Side-chain replacements in a nanobody against a lichenan-specific enzyme IIB

The starting design is a 121-residue nanobody, modelled with all three CDRs and part of its framework against the lichenan-specific phosphotransferase enzyme IIB component from Bacillales. All structures and binding effects described here come from computer prediction, not from experiments.

Target: MNILLVCAGGISTSILEKSIRDAFGPERADWKVEAHPVDQLEALIDDFDVVLLGPQIRHKLRAVEKTCAAKGKPCEVIDSRDYALSKGDKVLKRAIELAGA

Starting design: QVQLVESGGALVQPGGSLRLSCAASGFTVSTVYMRWYRQAPGKEREWVAVINGRNGFISYEDSVKGRFTISRDDARNTVYLQMNSLKPEDTAVYYCAKRRIDSNNRLQMSWGQGTQVTVSS

In silico complex, binder last:
Amino acid sequence: MNILLVCAGGISTSILEKSIRDAFGPERADWKVEAHPVDQLEALIDDFDVVLLGPQIRHKLRAVEKTCAAKGKPCEVIDSRDYALSKGDKVLKRAIELAGA
Amino acid sequence: QVQLVESGGALVQPGGSLRLSCAASGFTVSTVYMRWYRQAPGKEREWVAVINGRNGFISYEDSVKGRFTISRDDARNTVYLQMNSLKPEDTAVYYCAKRRIDSNNRLQMSWGQGTQVTVSS
């Protein structure tokens, strides 16, 4: 499963991204997670299975979800507390639930 | 086990209306994205509409927007597609669908058998 994190331009989410990747475990060694600015969504979306939005861009959810729907990809805003505390295990659990949603 | 059963497809005249149903079992429609697709003869299956039960999001493919309405009945675990102002280009087999994760951790779609909609004078 390939997870796309979209964020405001110029903001690094590398700590959360690494925390999610660390939570994959050996049975998910071929999974990936990448963080990118939200304005790159349309260029990248075909390579990913689920899209998670940083809470700073929550106001863009409607536009992002429309783009994702046209490609059959689910999306959701990351819980603000999990984002701020880099709870990669919780964000990954939510991404897995979303992928089967 | 996951099961999706479409019904309500028929032959209708241009300008007519139909309501398609998708009865679901093995999961709860109000907790997932439920999707309608269609496949015209000789064409690839294309997305038509989606409803997200969790946040209330609804979206449509541009050519059906304003004519088609997706909805659901949680008590019956059923999703609907109300199709109004039907055109010959709406002729297709209509499928409802839900995402699933297979035993290899790959994303797949669970499909129903489809229901035929034919718009012809």

Numbering runs sequentially along each chain, without an antibody scheme. The binder's Tyr33, Asn52 and Asn55 hydrogen-bond to target Glu65, while its Trp47 and Phe57 lie against the same helix. In CDR3, Lys98 and Arg99 hydrogen-bond to backbone near the target's C-terminus. This design is the current lead until another outranks it.

1. What does V50I do in CDR2, where Val50 only grazes target Ala69? It is predicted to diminish binding sharply. No reliable pose emerges, so contacts cannot explain the loss, though there may be little room for an extra carbon.

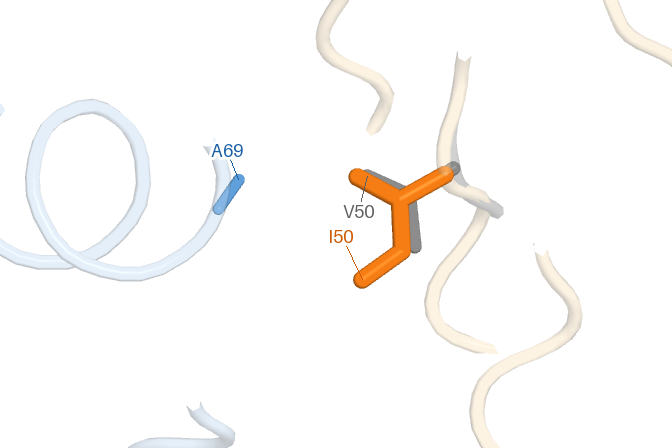
V50I beside target Ala69, with the old side chain gray, the new one orange and the target blue. Each close-up shows one of several predicted models, with close polar atoms joined by dashes; the text follows the consensus of the predictions, so the two can differ.

2. Leu107 in CDR3 rests against target Asp49 and Ala99; how does L107V fare? The predicted effect is positive, and this design becomes the current lead. Val107 touches only Asp49, but binder Arg99 gains packing against target Gly100 and Ala101. The shorter side chain may let CDR3 settle against the target's tail.

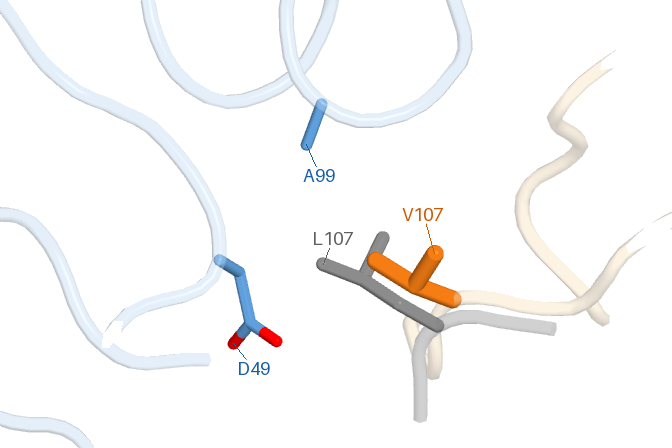
L107V with target Asp49 and Ala99.

3. Does Q108E matter, given that Gln108 in CDR3 has no lasting contact with the target? The predicted effect is neutral, and the current lead stays. Glutamate finds no steady partner either, which probably explains why its charge is tolerated.

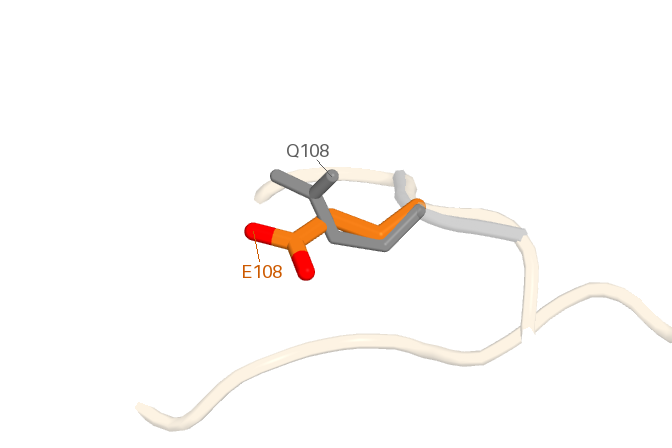
Q108E, with no target residue near enough to draw.

4. Binder Arg99 hydrogen-bonds to the backbone of target Asp49, Gly72 and Ala99 and lies against Pro74, Gly100 and Ala101. What follows from R99F? The predicted effect is strongly negative, with no dependable pose. A phenyl ring cannot donate hydrogen bonds to backbone carbonyls, so an anchor is probably lost.

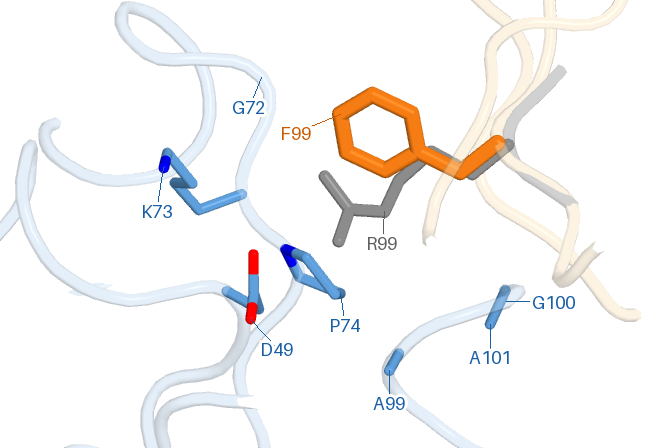
R99F laid onto the earlier pose, among target residues including Asp49, Gly72 and Ala99.

5. What about R99Y, which offers that same target backbone a ring with a hydroxyl? This replacement is predicted to diminish binding greatly, and the nanobody cannot be placed with confidence. One hydroxyl on a rigid ring presumably cannot bridge the separate segments that arginine reaches.

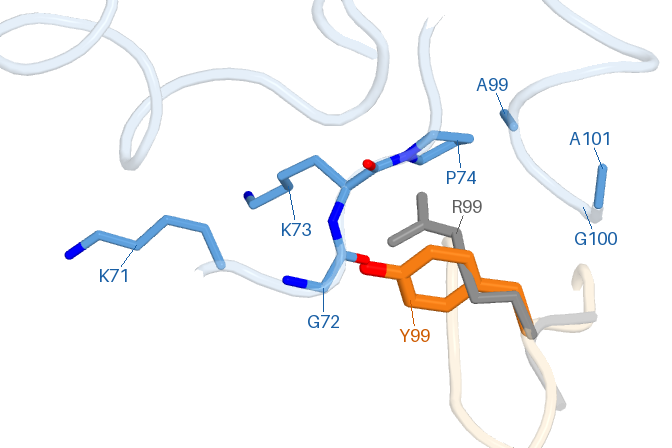
R99Y laid onto the earlier pose, near target Gly72, Pro74 and Ala99.

6. In CDR2, Asn55 hydrogen-bonds to target Glu65. How does N55M compare? Its predicted effect is strongly negative, leaving the pose uncertain. A long nonpolar side chain may crowd the polar groups gathered around the carboxylate.

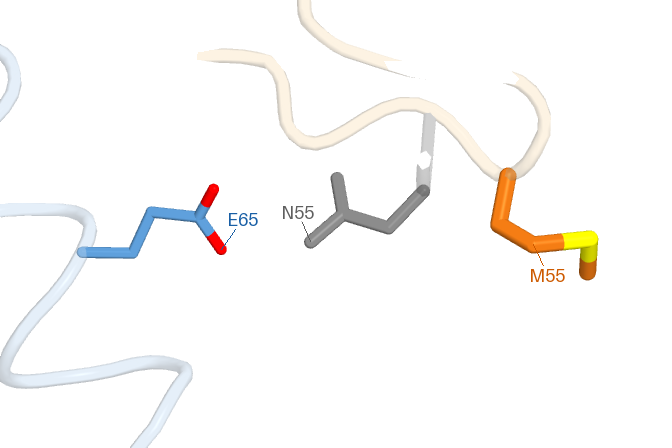
N55M laid onto the earlier pose, beside target Glu65.

7. Arg54 in CDR2 forms a salt bridge with target Glu76 but also sits near the target's positively charged Arg94. What is the net result of R54Y? It is predicted to diminish binding. Tyr54 leans on target Ala101, the salt bridge disappears, and binder Asn52 loses its bond to target Glu65. These losses seem to outweigh any relief from repulsion.

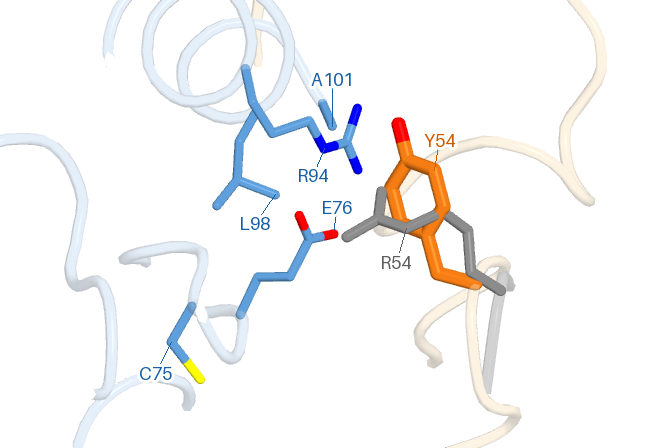
R54Y with target Glu76, Arg94 and Ala101.

8. In the current lead, which carries L107V, binder Val50 sits against target Ala69. What does V50I do in this setting? The predicted effect is negative. Ile50 still meets Ala69, but the binder loses the contacts from Asn52, Phe57 and Lys98 to target Glu65, Lys66 and Gly100, respectively. The added bulk may prop the surfaces apart.

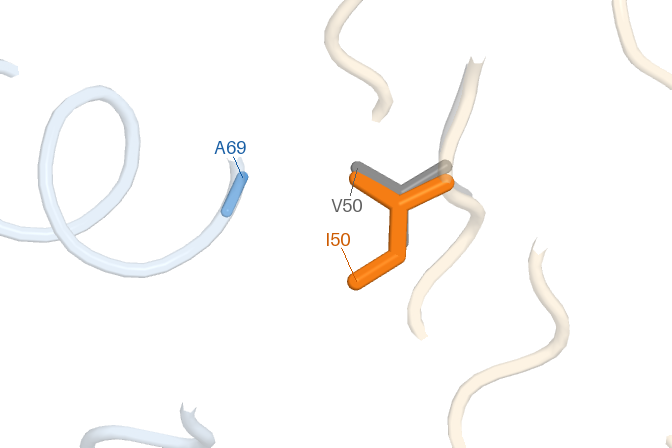
V50I next to target Ala69.

9. Phe57 in CDR2 lies across target Glu65 and Lys66; what happens with F57K? The replacement is predicted to diminish binding severely, and no trustworthy pose results. Lysine could in principle pair with Glu65, but it may be repelled by Lys66, and it lacks a flat face to cover their carbon chains.

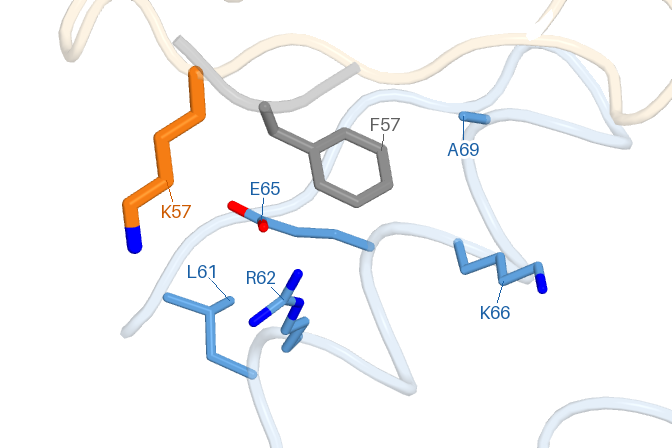
F57K with target residues including Glu65 and Lys66.

10. How does R99K fare, keeping the positive charge where binder Arg99 bonds to the backbone of target Asp49, Gly72 and Ala99? The predicted effect is strongly negative, without a reliable pose. Charge alone appears insufficient. Together with the aromatic replacements, this suggests a need for arginine's broad array of hydrogen-bond donors.

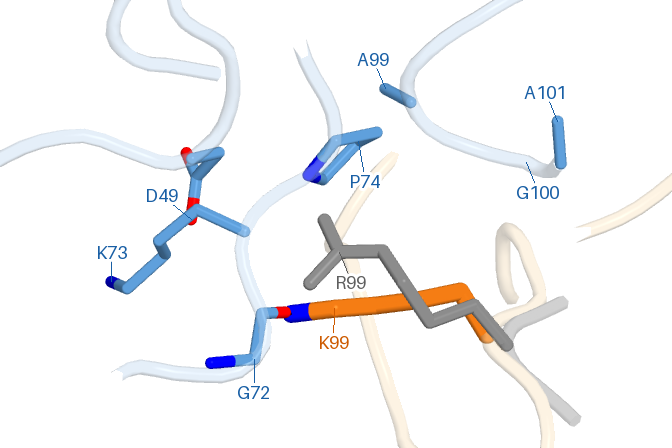
R99K among target Asp49, Gly72, Pro74 and Ala99.

11. Met34 in CDR1 makes no steady contact with the target. What comes of M34V? It is predicted to boost binding and joins L107V in the current lead. Val34 has no steady contact either. Elsewhere, binder Arg35 now meets target Gly72, while binder Asn52 and Arg99 let go of target Glu65 and Ala101, respectively. These mixed changes do not clearly explain the gain, which may reflect altered packing within the nanobody.

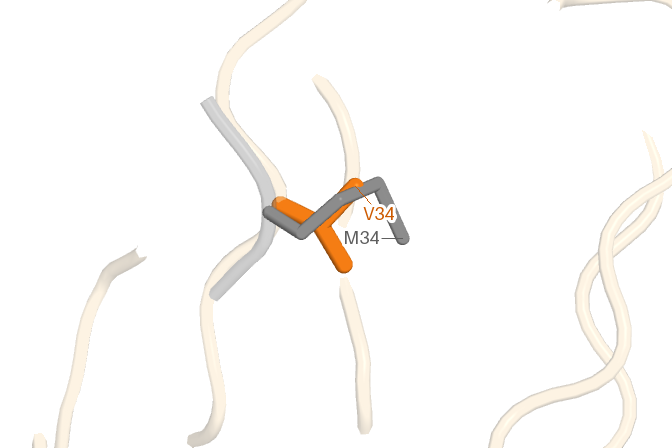
M34V, with no target residue close enough to show.

12. What does N55T do in place of the binder asparagine that hydrogen-bonds to target Glu65? The predicted effect is positive, so the current lead takes on this replacement too. Thr55 only brushes Glu65, but binder Tyr33 and Asn52 gain hydrogen bonds to it, and Tyr33 also packs against it. Binder Val50 loses its packing on target Ala69. A compact polar residue, unlike methionine, may give its neighbours better access to the carboxylate.

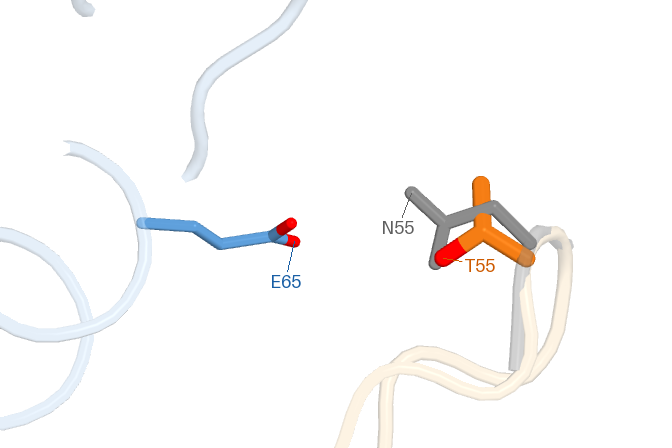
N55T beside target Glu65.

13. F57Y adds a hydroxyl to the binder ring covering target Glu65 and Lys66; with what result? It is predicted to diminish binding. Tyr57 rests on Glu65 and bonds to the backbone of Lys66, but binder Tyr33 and Asn52 both lose hold of Glu65. The new bond apparently comes at the expense of a more valuable network.

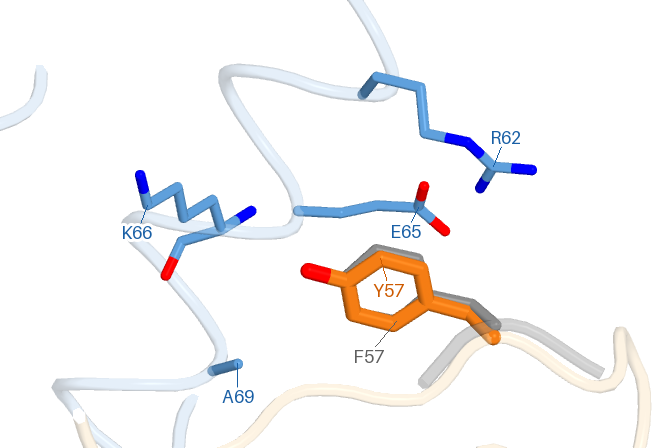
F57Y with target Arg62, Glu65, Lys66 and Ala69.

14. Asn52 in CDR2 hydrogen-bonds to target Glu65. What is the effect of N52H? In the prediction it is strongly negative, and no convincing pose is found. Histidine can donate a hydrogen bond, but its ring may be too bulky or wrongly angled here.

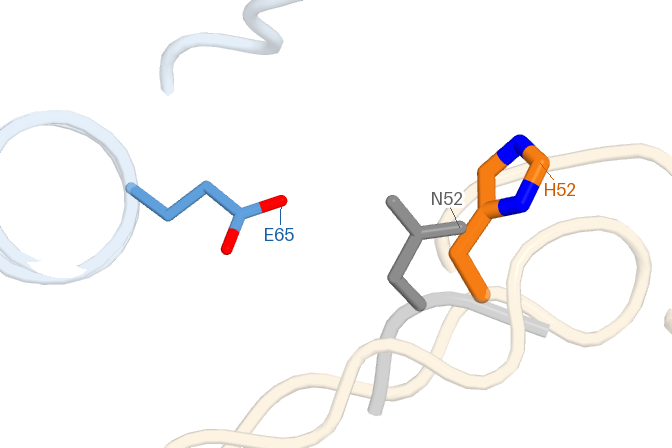
N52H beside target Glu65.

15. What does R35H change in CDR1, where Arg35 rests on target Gly72? The replacement is predicted to diminish binding. His35 touches target Ala69 and Gly72, and binder Trp47 and Val50 also gain contacts with Ala69, while binder Asn105 leaves target Trp31. The contacts offer no clear explanation, and having more of them need not improve a design.

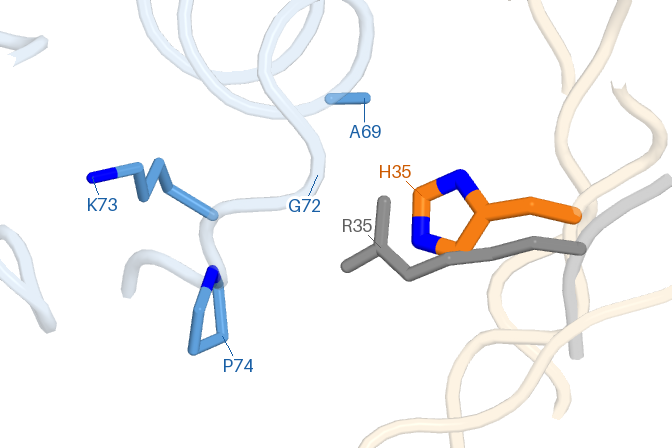
R35H with target Ala69, Gly72, Lys73 and Pro74.

16. Tyr33 in CDR1 hydrogen-bonds to target Glu65 and the Cys75 backbone, and packs against Glu65, Pro74 and Ala101. How does Y33H compare? The predicted effect is negative. His33 keeps the packing on Pro74 and Ala101 and bonds to the Ala101 backbone, but it seems too short to reach Glu65 and Cys75. Binder Asn52 also loses target Glu65, and binder Phe57 loses target Lys66.

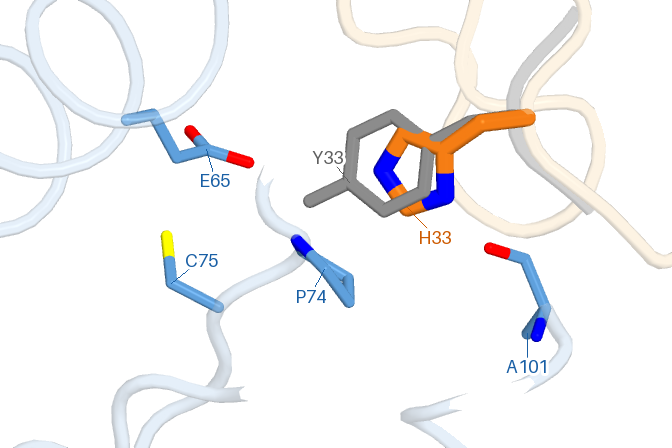
Y33H with target Glu65, Pro74, Cys75 and Ala101.

17. And Y33E, which puts an acid where that tyrosine spans target Glu65, Pro74, Cys75 and Ala101? It is predicted to diminish binding. Glu33 makes only a backbone-to-backbone hydrogen bond with Ala101. Among other shifts, binder Asn52 releases target Glu65, and binder Arg99 trades target Asp49 and Gly100 for Ala101. As with histidine, losing tyrosine's reach is a likely cause, perhaps joined here by repulsion from Glu65.

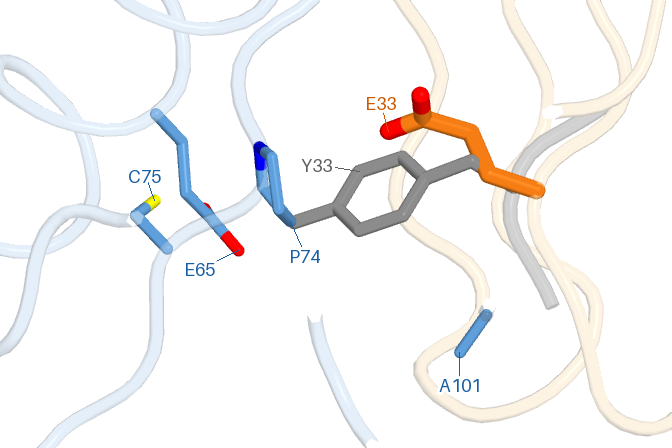
Y33E with target Glu65, Pro74, Cys75 and Ala101.

18. Val32 in CDR1 sits against target Ala101; what does V32S bring? Predicted binding is essentially unchanged, and the current lead is kept. Ser32 scarcely reaches Ala101. Binder Tyr33 and Asn52 lose target Glu65, while binder Val50 and Phe57 gain packing on target Ala69, which may compensate.

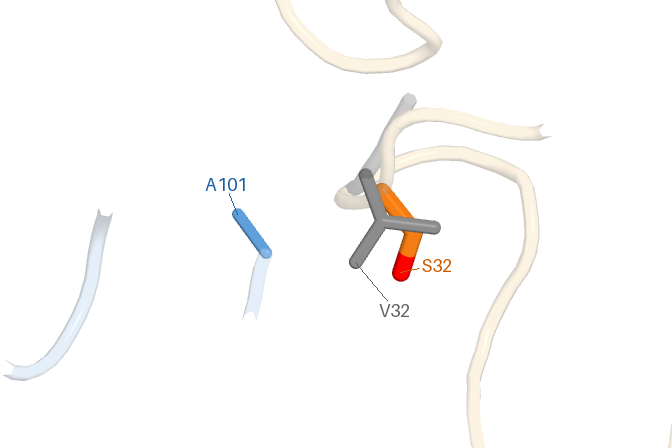
V32S beside target Ala101.

The best design overall is design 12, carrying M34V/N55T/L107V. Together these replacements are predicted to boost binding greatly over the start, and the interface is modelled with confidence.

Final design: QVQLVESGGALVQPGGSLRLSCAASGFTVSTVYVRWYRQAPGKEREWVAVINGRTGFISYEDSVKGRFTISRDDARNTVYLQMNSLKPEDTAVYYCAKRRIDSNNRVQMSWGQGTQVTVSS

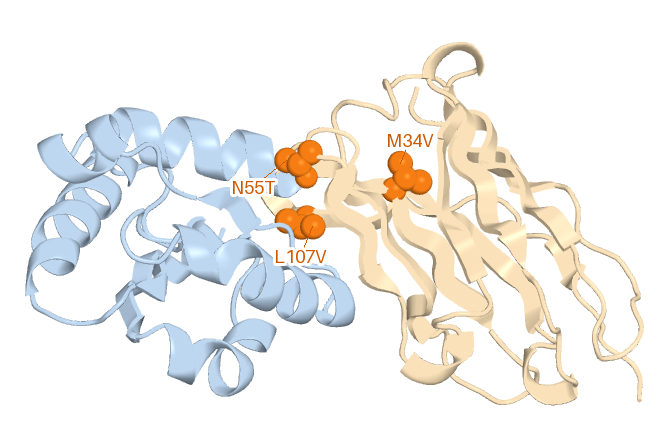
The final complex, with the target pale blue, the binder pale orange and the side chains that differ from the start as orange spheres.

Against this target, the predictions favor a binder built around two polar anchors. One is Arg99, which ties together the backbone of target Asp49, Gly72 and Ala99, and for which lysine, phenylalanine and tyrosine are all poor substitutes. The other is the pair Tyr33 and Asn52, which donate hydrogen bonds to target Glu65, with the tyrosine also reaching target Pro74 and Cys75. Around these, the preferred binder has a plain phenyl ring at 57 over target Glu65 and Lys66, arginine at 54 opposite target Glu76, and arginine at 35 against target Gly72. Its Trp47 covers target Ala69 and Ala70, though that position is never varied.

At the binder's supporting positions, the predictions favor compact side chains: valine at 34, 50 and 107, and threonine at 55. Serine at 32 and glutamate at 108 are tolerated. The changes to avoid are added bulk at 50, 52 or 55, a shorter side chain at 33, a hydroxyl or positive charge at 57, and the loss of arginine at 35, 54 or, above all, 99.